The target is uL6A, a protein of the large ribosomal subunit of Schizosaccharomyces pombe. Its binding site spans strands, loops and the edge of a helix, with hydrophobic side chains among several lysines and arginines.

Target sequence: MGRDIYKDETLTIPKGVTVDIKARNVTVTGPRGTLKQNLRHVDIEMKKQGNTIKFIVWHGSRKHNACIRSVYSIINNMIIGVTQGFRYKMRLVYAHFPININLTENGTVVEIRNFLGERITRVIKCLPGVTVSISSAVKDEIILEGNSLENVSQSAANIKQICNVRNKDIRKFLDGIYVSERGNIEELEE

The starting minibinder has 64 residues, forming an N-terminal loop and two helices: QHYWDGYEDLDYFEEWLRYIIQRYRQRYEQAQSEEDRRHYREMIRFLQKMLREALEYMREEENQ

The predicted pose of the binder on its target:
Amino acid sequence: MGRDIYKDETLTIPKGVTVDIKARNVTVTGPRGTLKQNLRHVDIEMKKQGNTIKFIVWHGSRKHNACIRSVYSIINNMIIGVTQGFRYKMRLVYAHFPININLTENGTVVEIRNFLGERITRVIKCLPGVTVSISSAVKDEIILEGNSLENVSQSAANIKQICNVRNKDIRKFLDGIYVSERGNIEELEE
Amino acid sequence: QHYWDGYEDLDYFEEWLRYIIQRYRQRYEQAQSEEDRRHYREMIRFLQKMLREALEYMREEENQ
């Protein structure tokens, strides 16, 4: 009965970060706060060994092996989130009608006006933990910040997509709000 | 995710992108402050990056 019995990946936990794994509920705590993720539908073994996390598959299928890479990335991004945070910068691009941005609910709701000269207001509610600010240094730029990469990136995608006008019979304009930079709120020093 | 997701015609995306780049060049030339000039220059660089990525993608599609 010869099979691939064993496959693993290892993730090192940096200083100042605590990772708690219980019944596939992962809690990551660091200087910026705490993130929680429920991975109950993931059929892989996760072991914390000192300052590392080992992801193990015994007698794995192709589906199980692909999951290791996904879970590794999820936890690694949680660690980065609670230490450095995530910052996306987006630029307002328009041919003729300047795009007007108004922020409400302490930067968690984005109101987009004058898009293509339209009178309607396009409204996006950001995902939890994500706040938006208008850049003071650069015109026509907004900044999204948060600890969850998933929530920051999805909030940026929602802003981009609400400006998309898709119709097979109608031309599509390039005016919109586009991600120009992906980075971190805090850069780590030596 | 590509900048052109949602477009069915990449030639049309390229045409509009070149048009918008020209609009930002005009704004750059008419700018009254160094801050505005820097902003428009950076925007032109960003849009040129989008254009390069679109052209590279179309070239790969033709070579398959």
């Amino acid at each position: 009965m010869g099979r691939d019995i064993y496959k693993d990946e290892t993730l090192t936990i940096p200083k100042g970060v605590t990772v708690d794994i219980k019944a596939r509920n992962v809690t990551v705590t660091g200087p910026r706060g705490t993130l929680k993720q429920n991975l109950r539908h993931v059929d892989i073994e996760m072991k914390k060994q000192g300052n590392t996390i080992k992801f193990i598959v015994w007698h794995g299928s192709r589906k199980h092996n692909a999951c290791i890479r996904s879970v590794y990335s999820i936890i690694n991004n949680m660690i980065i989130g609670v230490t450095q945070g995530f910052r996306y910068k987006m630029r307002l691009v328009y041919a003729h009608f300047p795009i007007n941005i108004n922020l409400t609910e302490n930067g968690t709701v984005v109101e987009i006006r004058n898009f293509l000269g339209e009178r309607i207001t396009r409204v996006i509610k950001c995902l939890p933990g994500v706040t938006v600010s208008i850049s003071s240094a650069v015109k026509d730029e907004i900044i999204l910040e948060g600890n969850s990469l998933e929530n920051v990136s999805q909030s940026a995608a929602n802003i981009k997509q609400i400006c998309n006008v898709r119709n097979k019979d109608i031309r599509k304009f390039l005016d919109g709000i586009y991600v120009s930079e992906r980075g971190n709120i805090e850069e780590l020093e030596e | 995710q590509h900048y052109w997701d949602g477009y069915e015609d990449l030639d049309y995306f390229e045409e509009w992108l070149r048009y918008i780049i020209q609009r930002y060049r005009q704004r750059y030339e008419q700018a009254q402050s160094e801050e505005d000039r820097r902003h428009y220059r950076e925007m032109i660089r960003f849009l040129q990056k989008m254009l390069r990525e679109a052209l590279e993608y179309m070239r790969e599609e033709e070579n398959q």

All structures and outcomes here are computed rather than measured, with each substitution's effect inferred from how a model rates the predicted interface.

## Design 1: F46S

F46S is predicted to be strongly deleterious. In the binder's second helix, F46 lies against target R91, Y178, V179 and S180. Serine is probably too small and polar to cover this strand surface, and the model can no longer place the binder reliably. The starting design remains the running best.

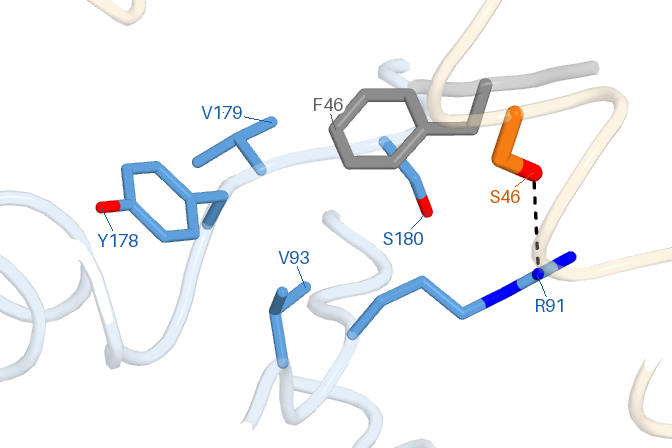
F46S is shown near target R91, Y178, V179 and S180, with the old side chain gray, the new one orange and target residues blue. The close-ups each come from a single predicted structure, whose polar contacts are dashed; the text counts only contacts that most of the models share.

## Design 2: G6E/H39W

Predicted affinity is lower with G6E/H39W, and neither substitution is kept. Binder E6 gains a salt bridge to target K160 and a hydrogen bond to N164. Binder W39 loses histidine's contact with target D140, and its hydrogen bond moves from the backbone of K139 to that of A137. Elsewhere, packing against target V93, R171 and F173 is lost, which may outweigh the polar gains.

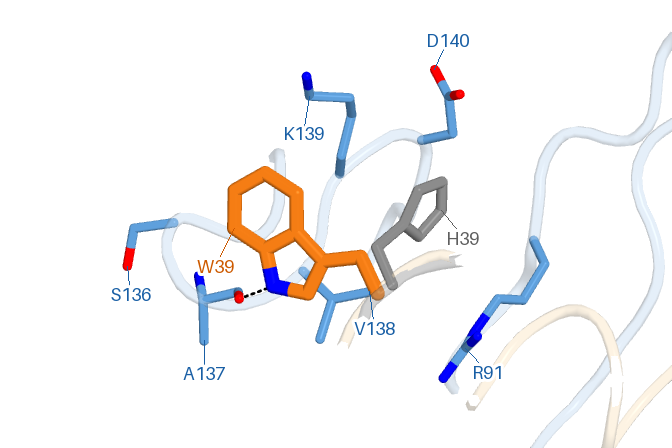
H39W is shown with target A137, V138, K139 and D140.

## Design 3: G6E/Y24L

The calculation strongly disfavors G6E/Y24L, so the pair is dropped. Binder Y24 hydrogen-bonds to the target backbone at L92 and Y94, which leucine's side chain cannot do, and no dependable bound arrangement emerges. Since the previous design still docks with E6, Y24L is the likelier cause, although it is not tested alone.

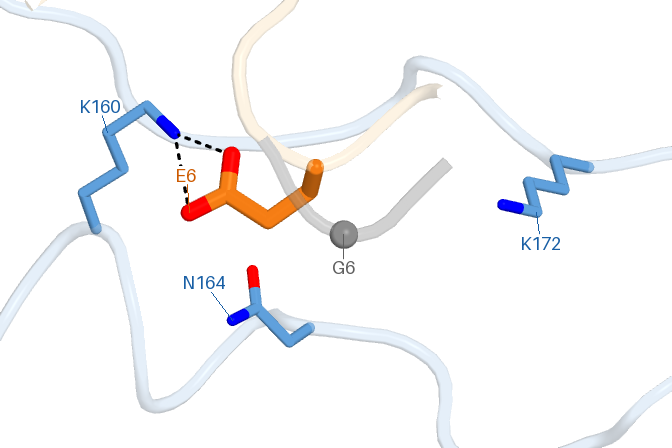
G6E is shown with target K160, N164 and K172.

## Design 4: R27F

R27F is predicted to be neutral and is not adopted. Binder R27 hydrogen-bonds to the backbone of target Y94 and A95, whereas phenylalanine only grazes them. New hydrogen bonds from the binder's loop to target K172 and V179 may offset the loss.

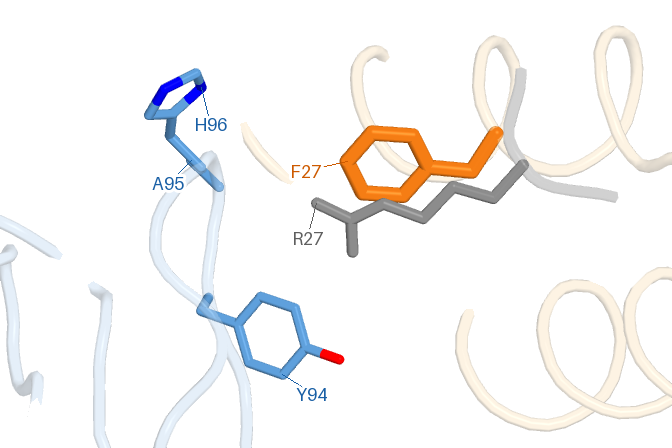
R27F is shown beside target Y94, A95 and H96.

## Design 5: H2E/Y7R/D36E

H2E/Y7R/D36E underperforms in silico and is discarded. Binder R7 gives up tyrosine's contacts with target K172 and F173 and, despite a hydrogen bond to Y178, brings a positive charge close to K160. Binder E36 loses the salt bridge to target K139, while position 2 stays peripheral. Both repulsion and lost contacts could contribute.

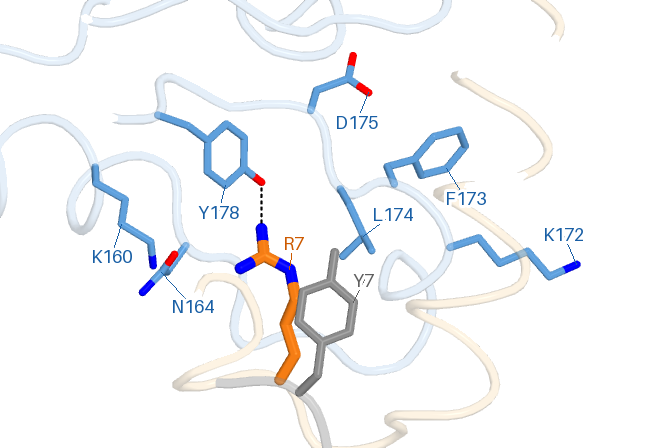
Y7R is shown among target K160, K172, L174 and Y178.

## Design 6: Y12L

Y12L is predicted to improve binding and becomes the running best. In the binder's first helix, tyrosine rests against target R171 and K172, while leucine touches only R171. The smaller side chain may let the helix settle better against this loop, but the contacts alone do not explain the gain.

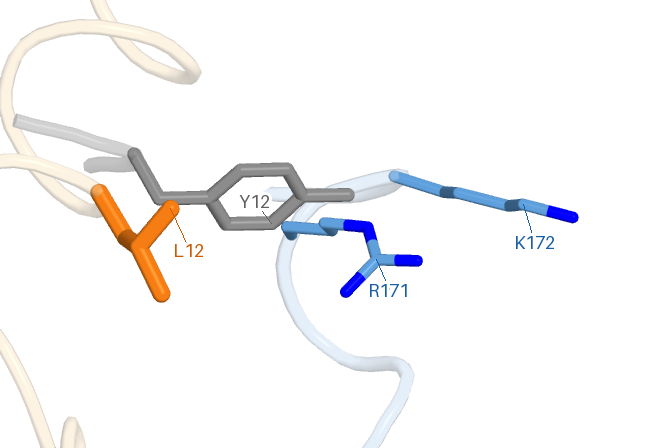
Y12L is shown beside target R171 and K172.

## Design 7: L12A/W16F/I20A

L12A/W16F/I20A is predicted to impair binding, leaving the Y12L design as the running best. Binder A12 no longer reaches target R171, and F16 trades target K172 and F173 for I170. Binder I20 touches target V93, Y94, A95 and L174, but alanine retains only L174. Shrinking three side chains together probably leaves this helix face underpacked.

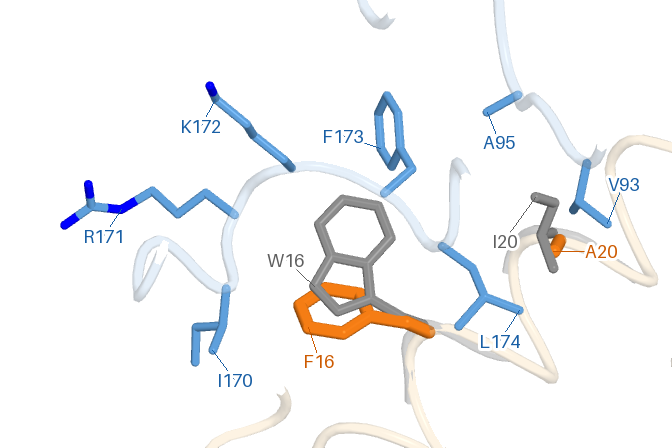
W16F and I20A are shown with target V93, A95, I170, F173 and L174.

## Design 8: Y3P/I20V

Predicted affinity is essentially unchanged by Y3P/I20V, so the running best stands. Binder P3 settles against target Y178, which tyrosine only brushes, while V20 loses isoleucine's contacts with target V93, Y94 and A95. Binder E8 also gains a salt bridge to target K168. These gains and losses may cancel.

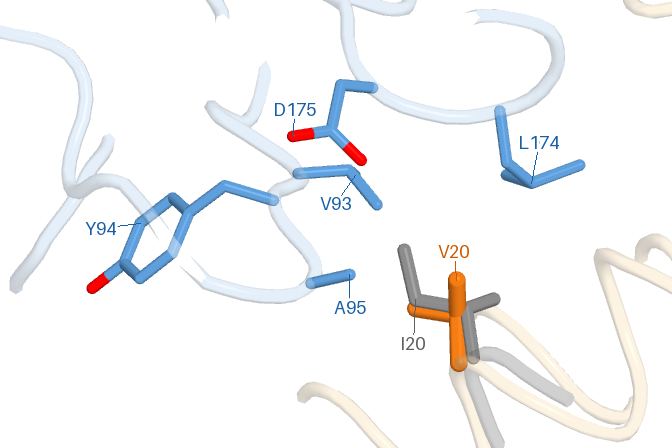
I20V is shown near target V93, Y94, A95 and L174.

## Design 9: I20V/K49R/A54L

I20V/K49R/A54L slightly outperforms the running best in silico, and all three substitutions are carried forward. Binder R49 hydrogen-bonds to the backbone of target S180, whereas lysine has no lasting contact. Binder V20 only skims target V93 and A95, and position 54 stays off the interface. Arginine's longer reach is a plausible source of the gain, but its effect is not isolated.

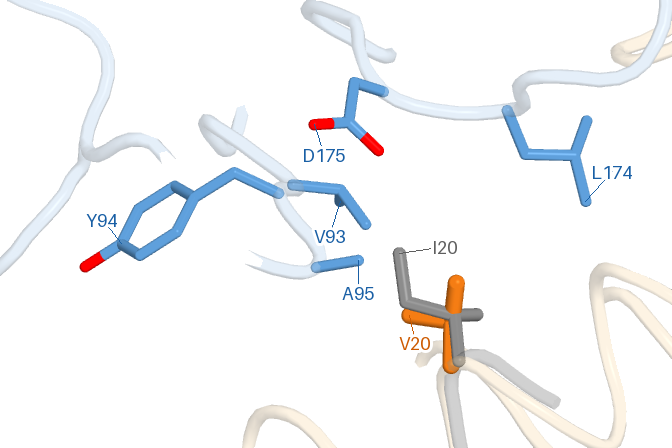
I20V is shown with target V93, A95, L174 and D175.

## Design 10: Y7I/W16Y

Y7I/W16Y is disfavored by the calculation and is set aside. Binder I7 still touches target K172 but cannot make tyrosine's hydrogen bond to its backbone. Binder Y16 keeps target F173 and L174, exchanging contact with A95 for a hydrogen bond to D175. That bond may not repay the reduced aromatic surface at the two positions.

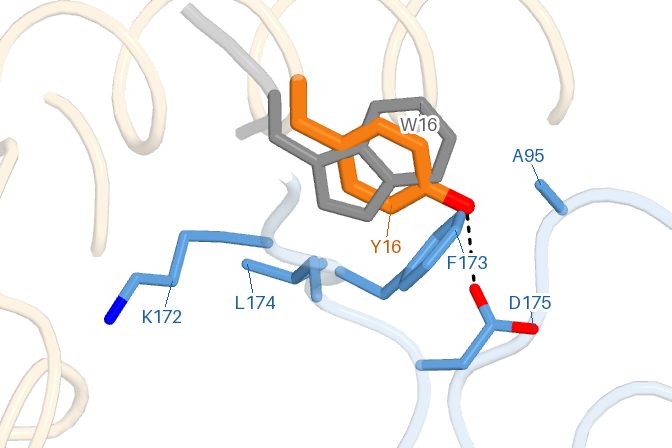
W16Y is shown with target A95, F173, L174 and D175.

## Design 11: Y3P/Y7F

Y3P/Y7F is predicted to be slightly beneficial and gives the new running best. Binder P3 preserves both the backbone hydrogen bond to target K160 and the packing against Y178. Binder F7 loses its hold on target K172 and only lightly meets N164 and F173. The contacts offer no clear explanation, though proline may help by stiffening the loop.

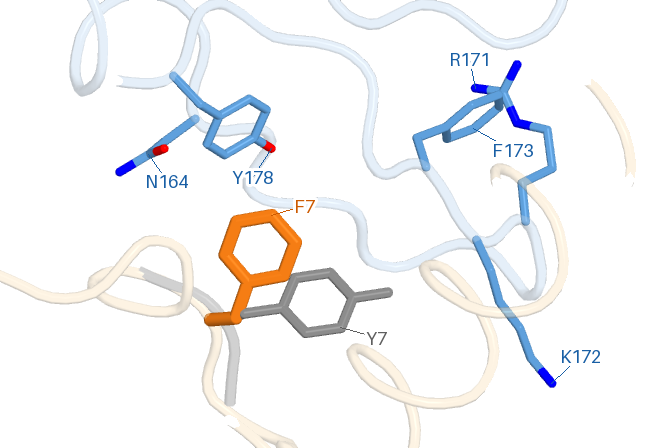
Y7F is shown near target N164, K172 and F173.

## Design 12: D11E/E62A

D11E/E62A makes no appreciable difference in silico and is not retained. Neither binder position holds a contact with the target before or after, which fits the result. A salt bridge appears between binder E8 and target K168 without evident benefit.

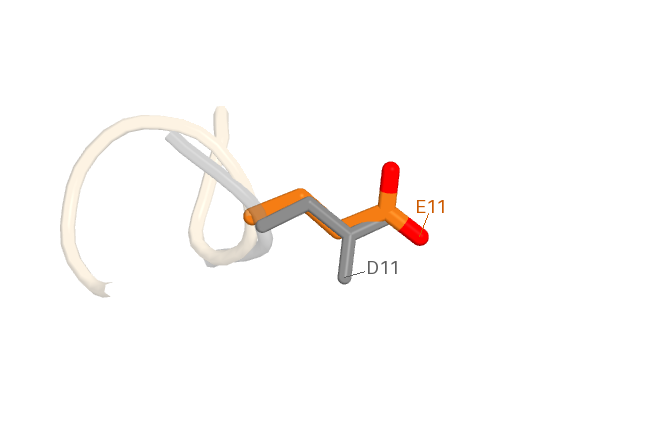
D11E is shown with no target residue near enough to be drawn.

## Design 13: D5Q/W16F

The calculation rates D5Q/W16F about level with the running best, which stays in place. Binder Q5 keeps a backbone hydrogen bond to target K160 but loses the one to N164. Binder F16 stays on target L174 and trades F173 for V93 and D175, suggesting that a smaller aromatic ring can find alternative packing here.

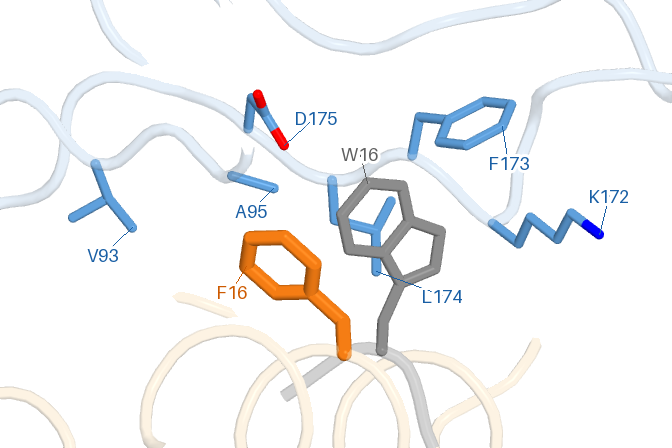
W16F is shown among target V93, F173, L174 and D175.

## Design 14: L12E/L17I

L12E/L17I is predicted to be neutral, and neither substitution is kept. Binder L12 has no persistent target contact in the running best, whereas glutamate forms a salt bridge to target K172. Binder I17 touches target L174 as leucine does. The new charge pair may be offset by lost packing from binder W16 and F46.

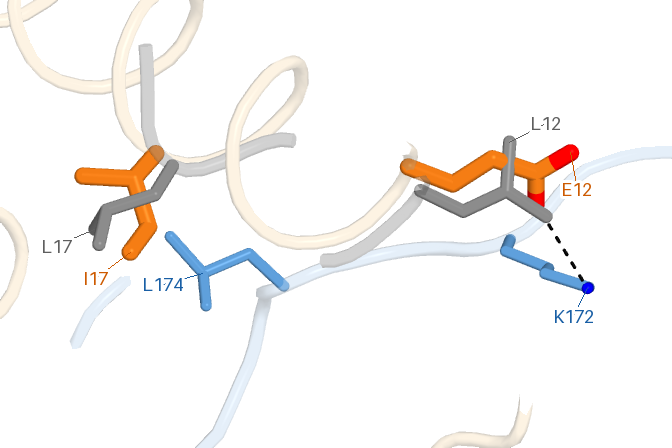
L12E and L17I are shown with target K172 and L174.

## The final design and its interface

The overall best is design 11, carrying Y3P/Y7F/Y12L/I20V/K49R/A54L: QHPWDGFEDLDLFEEWLRYVIQRYRQRYEQAQSEEDRRHYREMIRFLQRMLRELLEYMREEENQ

Its predicted affinity is much higher than that of the starting design, although confidence in the modelled interface is moderate.

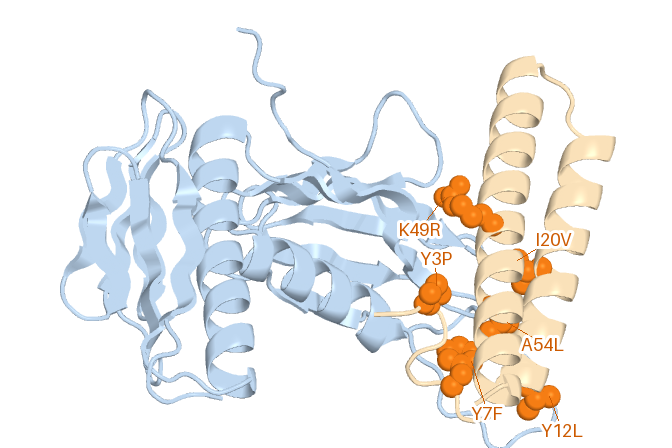
The final complex is shown with the target pale blue, the binder pale orange and the side chains that differ from the start as orange spheres.

The predictions favor a binder that covers two target patches with hydrophobic side chains. Binder F13, W16, L17 and V20 gather around target L174, while binder M43, F46, L47 and M50 cover the strands bearing target R91, V93 and Y178. The clearest single-position evidence supports a large hydrophobic side chain, here phenylalanine, at binder position 46.

Around these patches, the favored design hydrogen-bonds to the target backbone through binder R23, Y24 and R27. Tyrosine at 24 appears worth preserving, whereas position 27 tolerates phenylalanine. Leucine is favored over tyrosine at binder position 12, while P3, F7, V20, R49 and L54 are supported only in combination.

The calculations argue against serine at binder position 46, against shrinking positions 12, 16 and 20 together, and, less certainly, against placing a positive charge near target K160. Extra salt bridges to the target's lysines and arginines form readily in the models, but are not enough to ensure higher predicted affinity.